# Side-chain edits in a minibinder against a flavodoxin domain

Target, a flavodoxin domain-containing protein from Eubacteriales (possibly one domain of it): MKTTVIYKSKTGFTKKYAEWIAEEIECDISNFEDFSQSSISDYDFVIYGSRIHAGKVDGLKKVKALFADNINTKLVVFATGATPSAAEDVINTIWQASFSEEELNVIPHFYMQSGLNYSKMGVGDYLIMKALAKMLSSKKDKNSEEAGCEQAIGSSYDISSREYIAPLIQFIQKQALNK

Starting binder, 68 residues: ETRREAIIRQAKLAIRFLKAMLANLQAGRPDRPLSEDEQNVLATFRGFSAAELREAIGIFQEMLREAQ

Computed backbone of the complex, before any changes:
């Protein structure tokens, strides 16, 4: 079973996860910008990784279009973001915005918590995060989600962990056994 | 584009779109295709009350004033 990892990374978190996954599976890895669509048919699985941006998995629409021609290669997706893994409703909303109902049932998808890097963040993202931090800091009665968000957005941090790749690795290994 | 110019442009975009979201919350306006920056604002502020949207608008207005 032949697998590859392609990633699209702005702040480096997604690249780090892609490297961990490729090391564990012992498979090819490339930046999405360098990946040729003509190479898709060489693989049984293509793993696409990207950050969450604008409420969706970044670049996923373009990647999905590469698979529209009913090829034998299967797409697997992972997404990185600052959202706490415990915020399941938020993560599910992101999946629902990224995939159709049918795609949710067919395309395996995995979330890998990472962090924030304000120094590499675009200006628009920076202003939004600054506004959210100000609103949250002034709010007296925060629910658990709001309190978790306030803690998570207060500064740059990286809580990426190799353990977060395990569900994806287990999925891929199970596919190799179940041919 | 300088960082100052980007701050002004992005603050104006956020203010304009948040005001549209506030008006849509109150008036039920039909949606139009959203730019990537507008989608980012929507995803961030989705589900906010009118009071919270007004607070956010005020914060971006202050950021705009400071950048000008």
């Amino acid at each position: 079973m032949k697998t590859t990892v392609i990633y699209k990374s702005k702040t480096g978190f997604t690249k780090k996860y892609a490297e961990w996954i490729a090391e564990e599976i012992e498979c090819d890895i490339s930046n999405f910008e360098d990946f040729s669509q003509s190479s898709i048919s060489d693989y049984d699985f293509v793993i696409y990784g990207s950050r969450i941006h604008a409420g969706k998995v970044d670049g996923l629409k373009k990647v999905k279009a590469l698979f529209a021609d009913n090829i034998n290669t299967k797409l697997v997706v992972f997404a990185t973001g600052a959202t706490p893994s415990a915020a399941e409703d938020v993560i599910n909303t992101i999946w629902q915005a990224s995939f159709s109902e049918e795609e949710l049932n067919v395309i395996p998808h995995f979330y890998m918590q990472s962090g924030l890097n304000y120094s590499k963040m675009g200006v628009g993202d920076y202003l939004i995060m600054k506004a959210l931090a100000k609103m949250l800091s002034s709010k007296k009665d925060k629910n658990s989600e709001e309190a978790g968000c306030e803690q998570a957005i207060g500064s740059s941090y990286d809580i990426s962990s190799r353990e977060y790749i395990a569900p994806l690795i287990q999925f891929i290994q199970k596919q190799a056994l179940n041919k | 584009e300088t960082r100052r110019e980007a701050i002004i442009r992005q603050a104006k975009l956020a203010i304009r779109f948040l005001k549209a979201m506030l008006a849509n919350l109150q008036a039920g306006r039909p949606d139009r295709p959203l730019s990537e920056d507008e989608q980012n604002v929507l995803a961030t502020f989705r589900g906010f009350s009118a009071a919270e949207l007004r607070e956010a608008i005020g914060i971006f207005q202050e950021m705009l004033r400071e950048a000008q």

The site comprised a largely hydrophobic helical stretch of the target, from V123 to S138, and a more polar loop bearing H53, A54, K56 and D58. Binder helix 1 lay against target V123, helix 2 spanned the target loop, I128 and L132, and helix 3 ran from target L127 to M135. All structures and binding effects described here were computed, and none was measured in a laboratory.

## Helices 1 and 3 along the target's helical patch

Variant 1 combined A27->E and E55->Q, and their joint effect was to boost predicted binding. Binder position 27, in a loop, had no stable target contact with either side chain. In helix 3, Q55 kept the packing of E55 against target M135 and added a hydrogen bond to target S138. That bond was a plausible source of the gain, although neither edit was tested alone. This variant became the parent sequence.

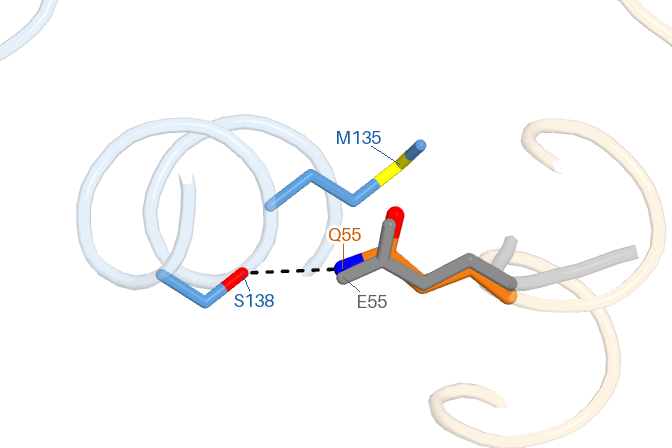
E55->Q beside target M135 and S138, with the old side chain in gray, the new one in orange and target residues in blue. Only one of the repeated predictions is pictured each time, with dashes for its possible hydrogen bonds; some don't hold up in repeat predictions, and the text doesn't count them.

Variant 2 tried Q10->E with E52->L; binding dropped sharply, per the model. No reliable bound arrangement emerged. In the parent sequence, Q10 of helix 1 had rested on target V123 and G124, while E52 of helix 3 only grazed target M135. A new charge against a nonpolar surface may have been costly, as may the loss of an acid at the rim. Both edits were dropped.

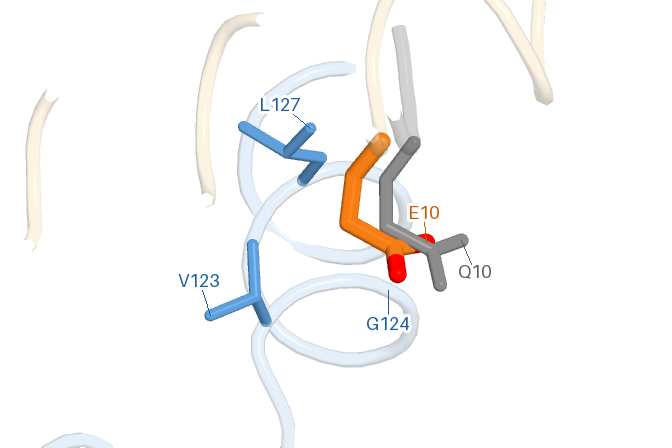
Q10->E near target V123, G124 and L127, with the variant overlaid on the parent pose.

With Q55->E and F60->H included, variant 3 was predicted to fall far short of the parent sequence. The model could not place it with confidence. The first edit removed the amide that had bonded to target S138, but it merely restored a residue the starting binder had tolerated. Suspicion therefore fell more on helix 3 position 60, where a smaller, polar ring replaced a phenylalanine nestled against target L127, I128 and A131. Neither edit was kept.

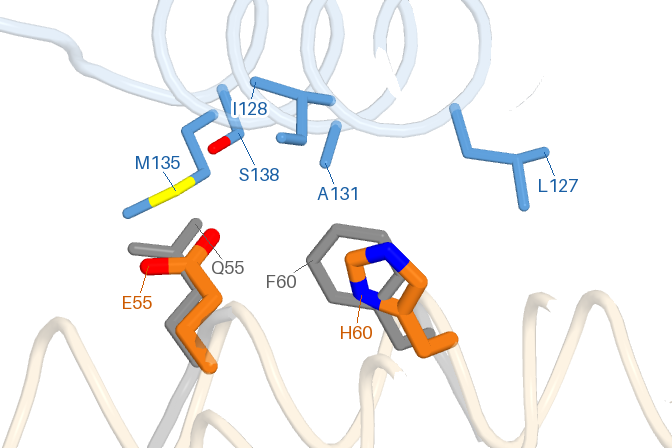
F60->H and Q55->E with target L127, I128, A131, M135 and S138, overlaid on the parent pose.

## Helix 2 and the loop that follows it

What A43->S and T44->H did in variant 4 was to strengthen modelled binding. Both helix 2 positions kept their partners, with S43 on target A54 and H44 on target I128 and L132. Nearby, binder N40 gained a hydrogen bond to the backbone of target A54, suggesting that the helix had settled more closely against the target loop. Both edits were carried into the parent sequence.

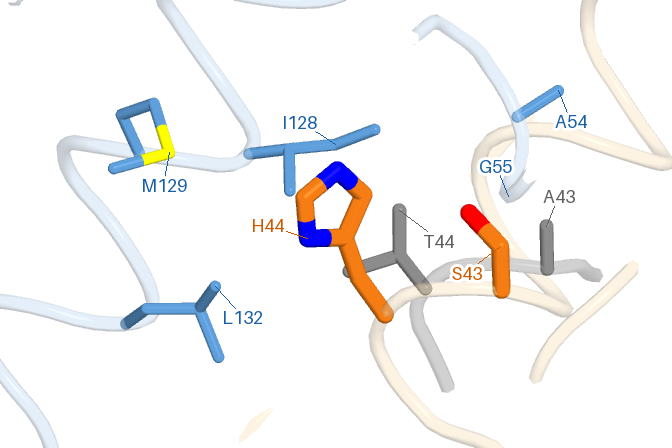
T44->H and A43->S with target A54, G55, I128, M129 and L132.

Variant 5 tested H44->V alone, and predicted binding fell. Valine touched the same target residues, I128 and L132, so the contacts did not explain the difference. The flat histidine ring may have covered them better than a short, β-branched side chain, which is also less suited to a helix. The same reasoning would apply to the original threonine. H44 was retained.

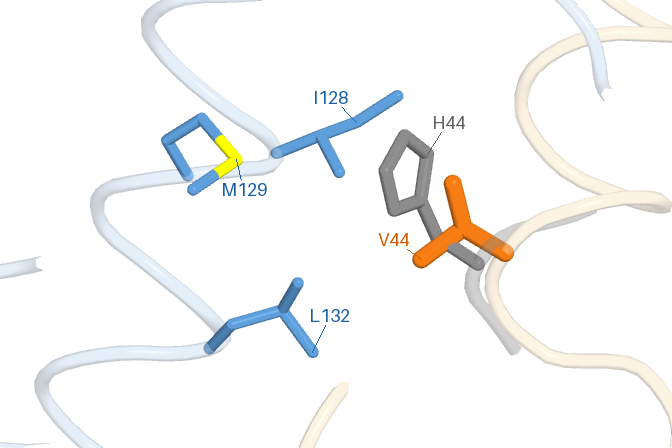
H44->V beside target I128, M129 and L132.

Carrying A6->L and F45->W, variant 6 was expected to track the parent sequence closely. In helix 1, L6 lay on target V123 as alanine had. In helix 2, W45 kept the contacts of F45 with target I128 and L132 and also reached A131 and M135. The larger side chains were accommodated, but the wider coverage brought no net predicted benefit, and the parent sequence stood.

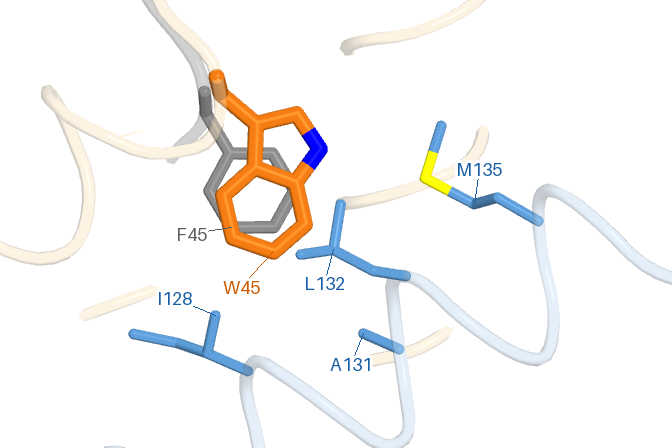
F45->W among target I128, A131, L132 and M135.

In variant 7, the effect of F48->Y was to improve computed binding. This residue, in the loop after helix 2, had touched target L132 and M135 as phenylalanine but touched only M135 as tyrosine. No new hydrogen bond to the target accounted for the gain. A hydroxyl may simply have suited a partly exposed position at the edge of the patch. Y48 joined the parent sequence.

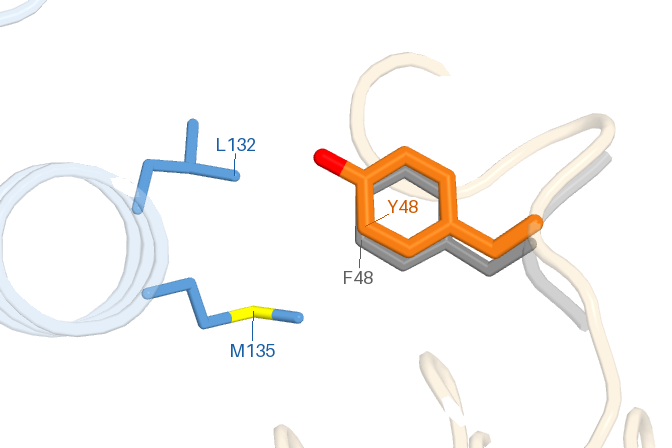
F48->Y beside target L132 and M135.

## The hydrophobic patch and its borders

Variant 8 tried Q10->E by itself; binding declined, according to the model. Glutamate lay on target V123 and G124 just as glutamine had. Because the two are nearly identical in shape, the likely cost was that of partly burying a charge with no compensating partner. The decline was milder than in variant 2, hinting that E52->L had contributed there, although the parent sequences differed. Q10 was kept.

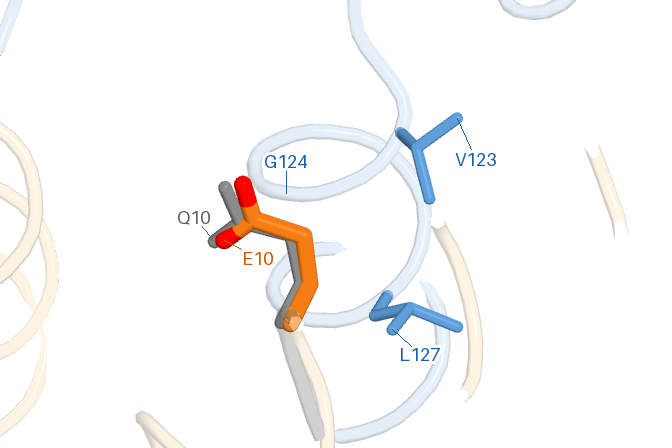
Q10->E beside target V123, G124 and L127.

With R3->S and E52->I in place, variant 9 was predicted to underperform the parent sequence by a wide margin. It had no dependable docked structure. Serine removed the long side chain that R3 of helix 1 had laid on target V123, and isoleucine replaced the acid that brushed target M135. E52 may have mattered for the binder's own fold or charge, but it was never changed alone. Both edits were discarded.

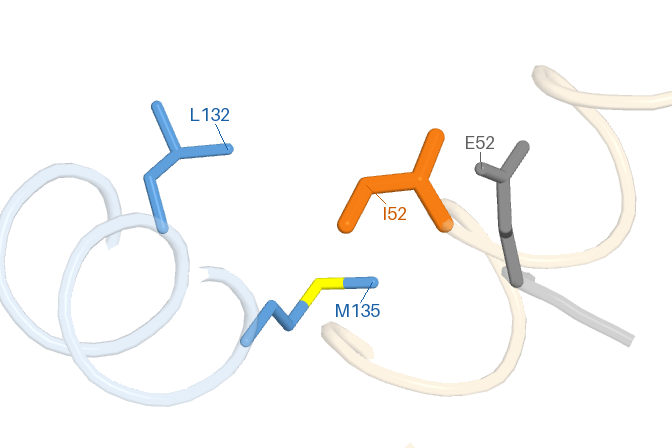
E52->I near target L132 and M135, with the variant overlaid on the parent pose.

What Q39->E and F60->K did in variant 10 was to reduce predicted binding severely. The model again gave no convincing complex. In the parent sequence, Q39 of helix 2 had formed a hydrogen bond to target K56, an interaction that glutamate could in principle preserve. Lysine at position 60, however, would bring a charge against target L127, I128 and A131. As in variant 3, loss of the hydrophobic ring seemed the likelier cause, and neither edit was adopted.

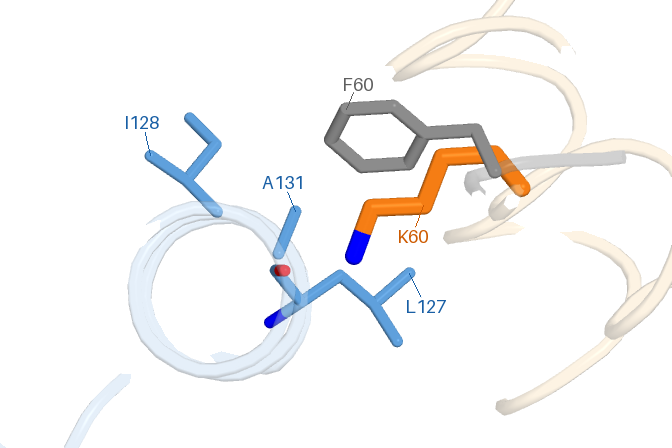
F60->K with target L127, I128 and A131, overlaid on the parent pose.

## The target loop and neighboring helical contacts

Variant 11 paired A6->R with E36->Q, and modelled binding fell steeply. R6 still touched target V123. In helix 2, Q36 kept the hydrogen bond to target H53 and removed the like-charge pairing with target D58, while binder Q39 lost its bond to target K56. Relieving the apparent repulsion was evidently not enough. The acid may have been the better partner for H53, or arginine may have been too polar for V123, where alanine and leucine had been accepted. The parent sequence was unchanged.

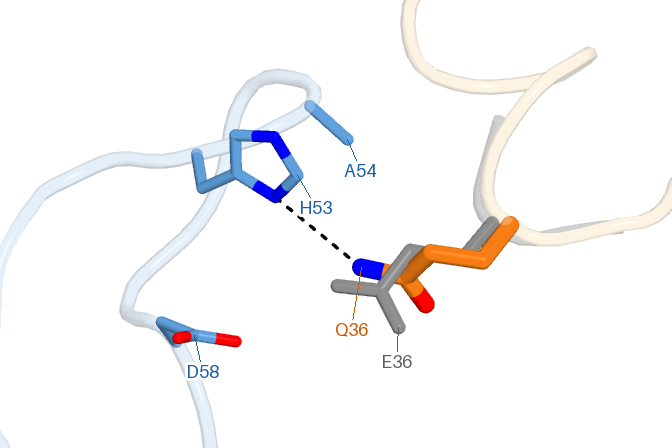
E36->Q beside target H53, A54 and D58.

With N40->S and S43->A included, variant 12 was expected to bind far more weakly than the parent sequence. N40 had packed against the target loop and formed hydrogen bonds to target H53, D125 and the backbone of A54. The shorter serine made none of these bonds and only skimmed target A54 and I128. A43 still touched target A54, but binder Q39 lost its bond to target K56 and binder E36 no longer lay near target D58. Loss of the asparagine's network probably loosened this end of helix 2, though the edits were not separated. Neither was kept.

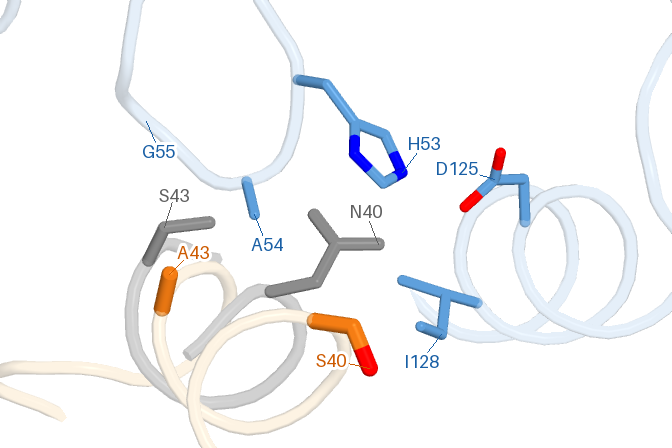
N40->S and S43->A with target H53, A54, G55, D125 and I128.

In variant 13, H44->Y and F45->L together caused a large loss of predicted binding. The binder's placement became uncertain. H44 had covered target I128 and L132, with F45 also on L132. Tyrosine may have crowded position 44, or leucine may have filled position 45 less well than the aromatic residues tried there. Both parent residues were retained.

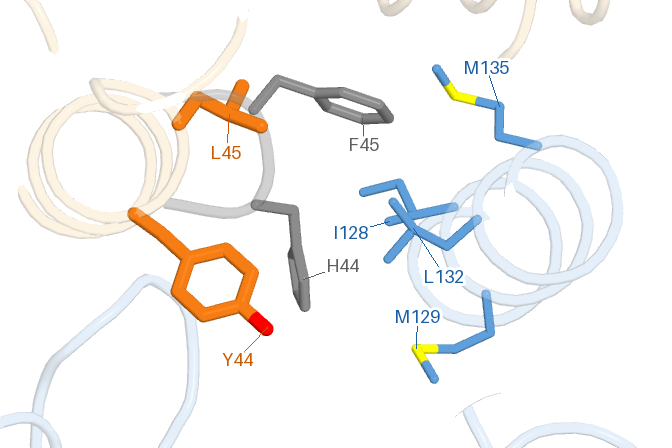
H44->Y and F45->L with target I128, M129, L132 and M135, overlaid on the parent pose.

Variant 14 tried S43->T; binding held steady, per the model. Threonine sat on target A54 as serine had, so there appeared to be room for an extra methyl group. The bond from binder Q39 to target K56 disappeared, suggesting that its loss alone did not explain variants 11 and 12. S43 stayed in the parent sequence.

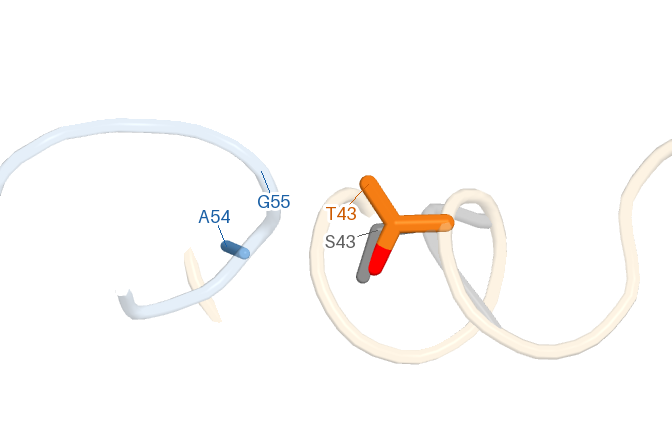
S43->T beside target A54 and G55.

Bearing I7->S and A56->L, variant 15 was predicted to trail far behind the parent sequence. No credible bound pose was found. I7 of helix 1 had packed against target V123 and L127, and binder A56 of helix 3 against target M135. Serine presumably left a polar gap at the first site, while leucine may have overfilled the second. Either could have been responsible, and both were dropped.

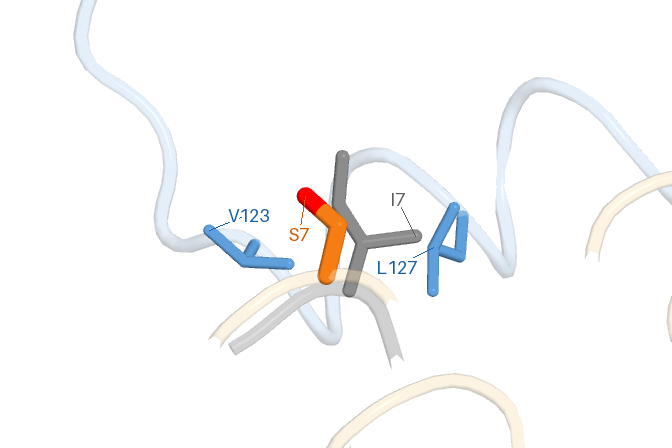
I7->S near target V123 and L127, with the variant overlaid on the parent pose.

## The complete interface

The best design was variant 7, which carried A27->E, A43->S, T44->H, F48->Y and E55->Q. It had a confidently modelled interface and was predicted to bind far better than the starting binder.

Final sequence: ETRREAIIRQAKLAIRFLKAMLANLQEGRPDRPLSEDEQNVLSHFRGYSAAELRQAIGIFQEMLREAQ

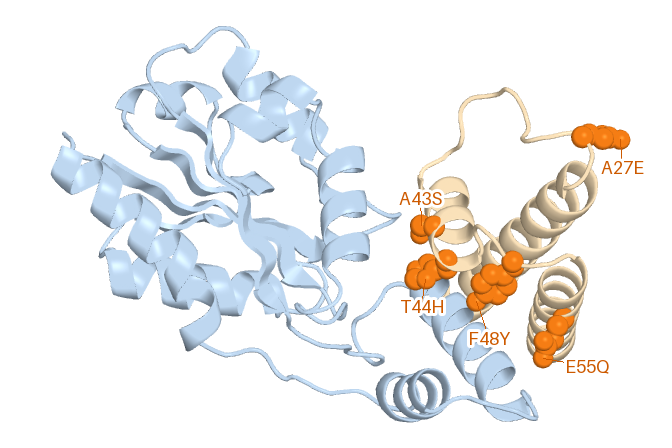
The final complex, with the target in pale blue, the binder in pale orange and side chains that differ from the start as orange spheres.

The predictions favored hydrophobic coverage of the target's helical patch: binder I7 on V123 and L127, F60 on L127, I128 and A131, and an aromatic residue at 45 on L132. Binder I59 and M63 completed this surface and E62 formed a salt bridge with target K134, although these three were never varied. At the borders, the model preferred neutral residues able to form hydrogen bonds, namely Q10, H44, Y48 and, with less direct evidence, Q55. Along the target loop, it favored N40 bridging target H53, A54 and D125, with E36 beside H53 and serine or threonine at 43.

The edits most clearly disfavored were an acid at binder position 10 and valine at 44. Paired edits also argued, less specifically, against polar residues at 7 or 60, shortening R3 or N40, arginine at 6, neutralizing E36, enlarging A56 and making E52 hydrophobic. Extra bulk and wider contact did not in themselves improve predicted binding.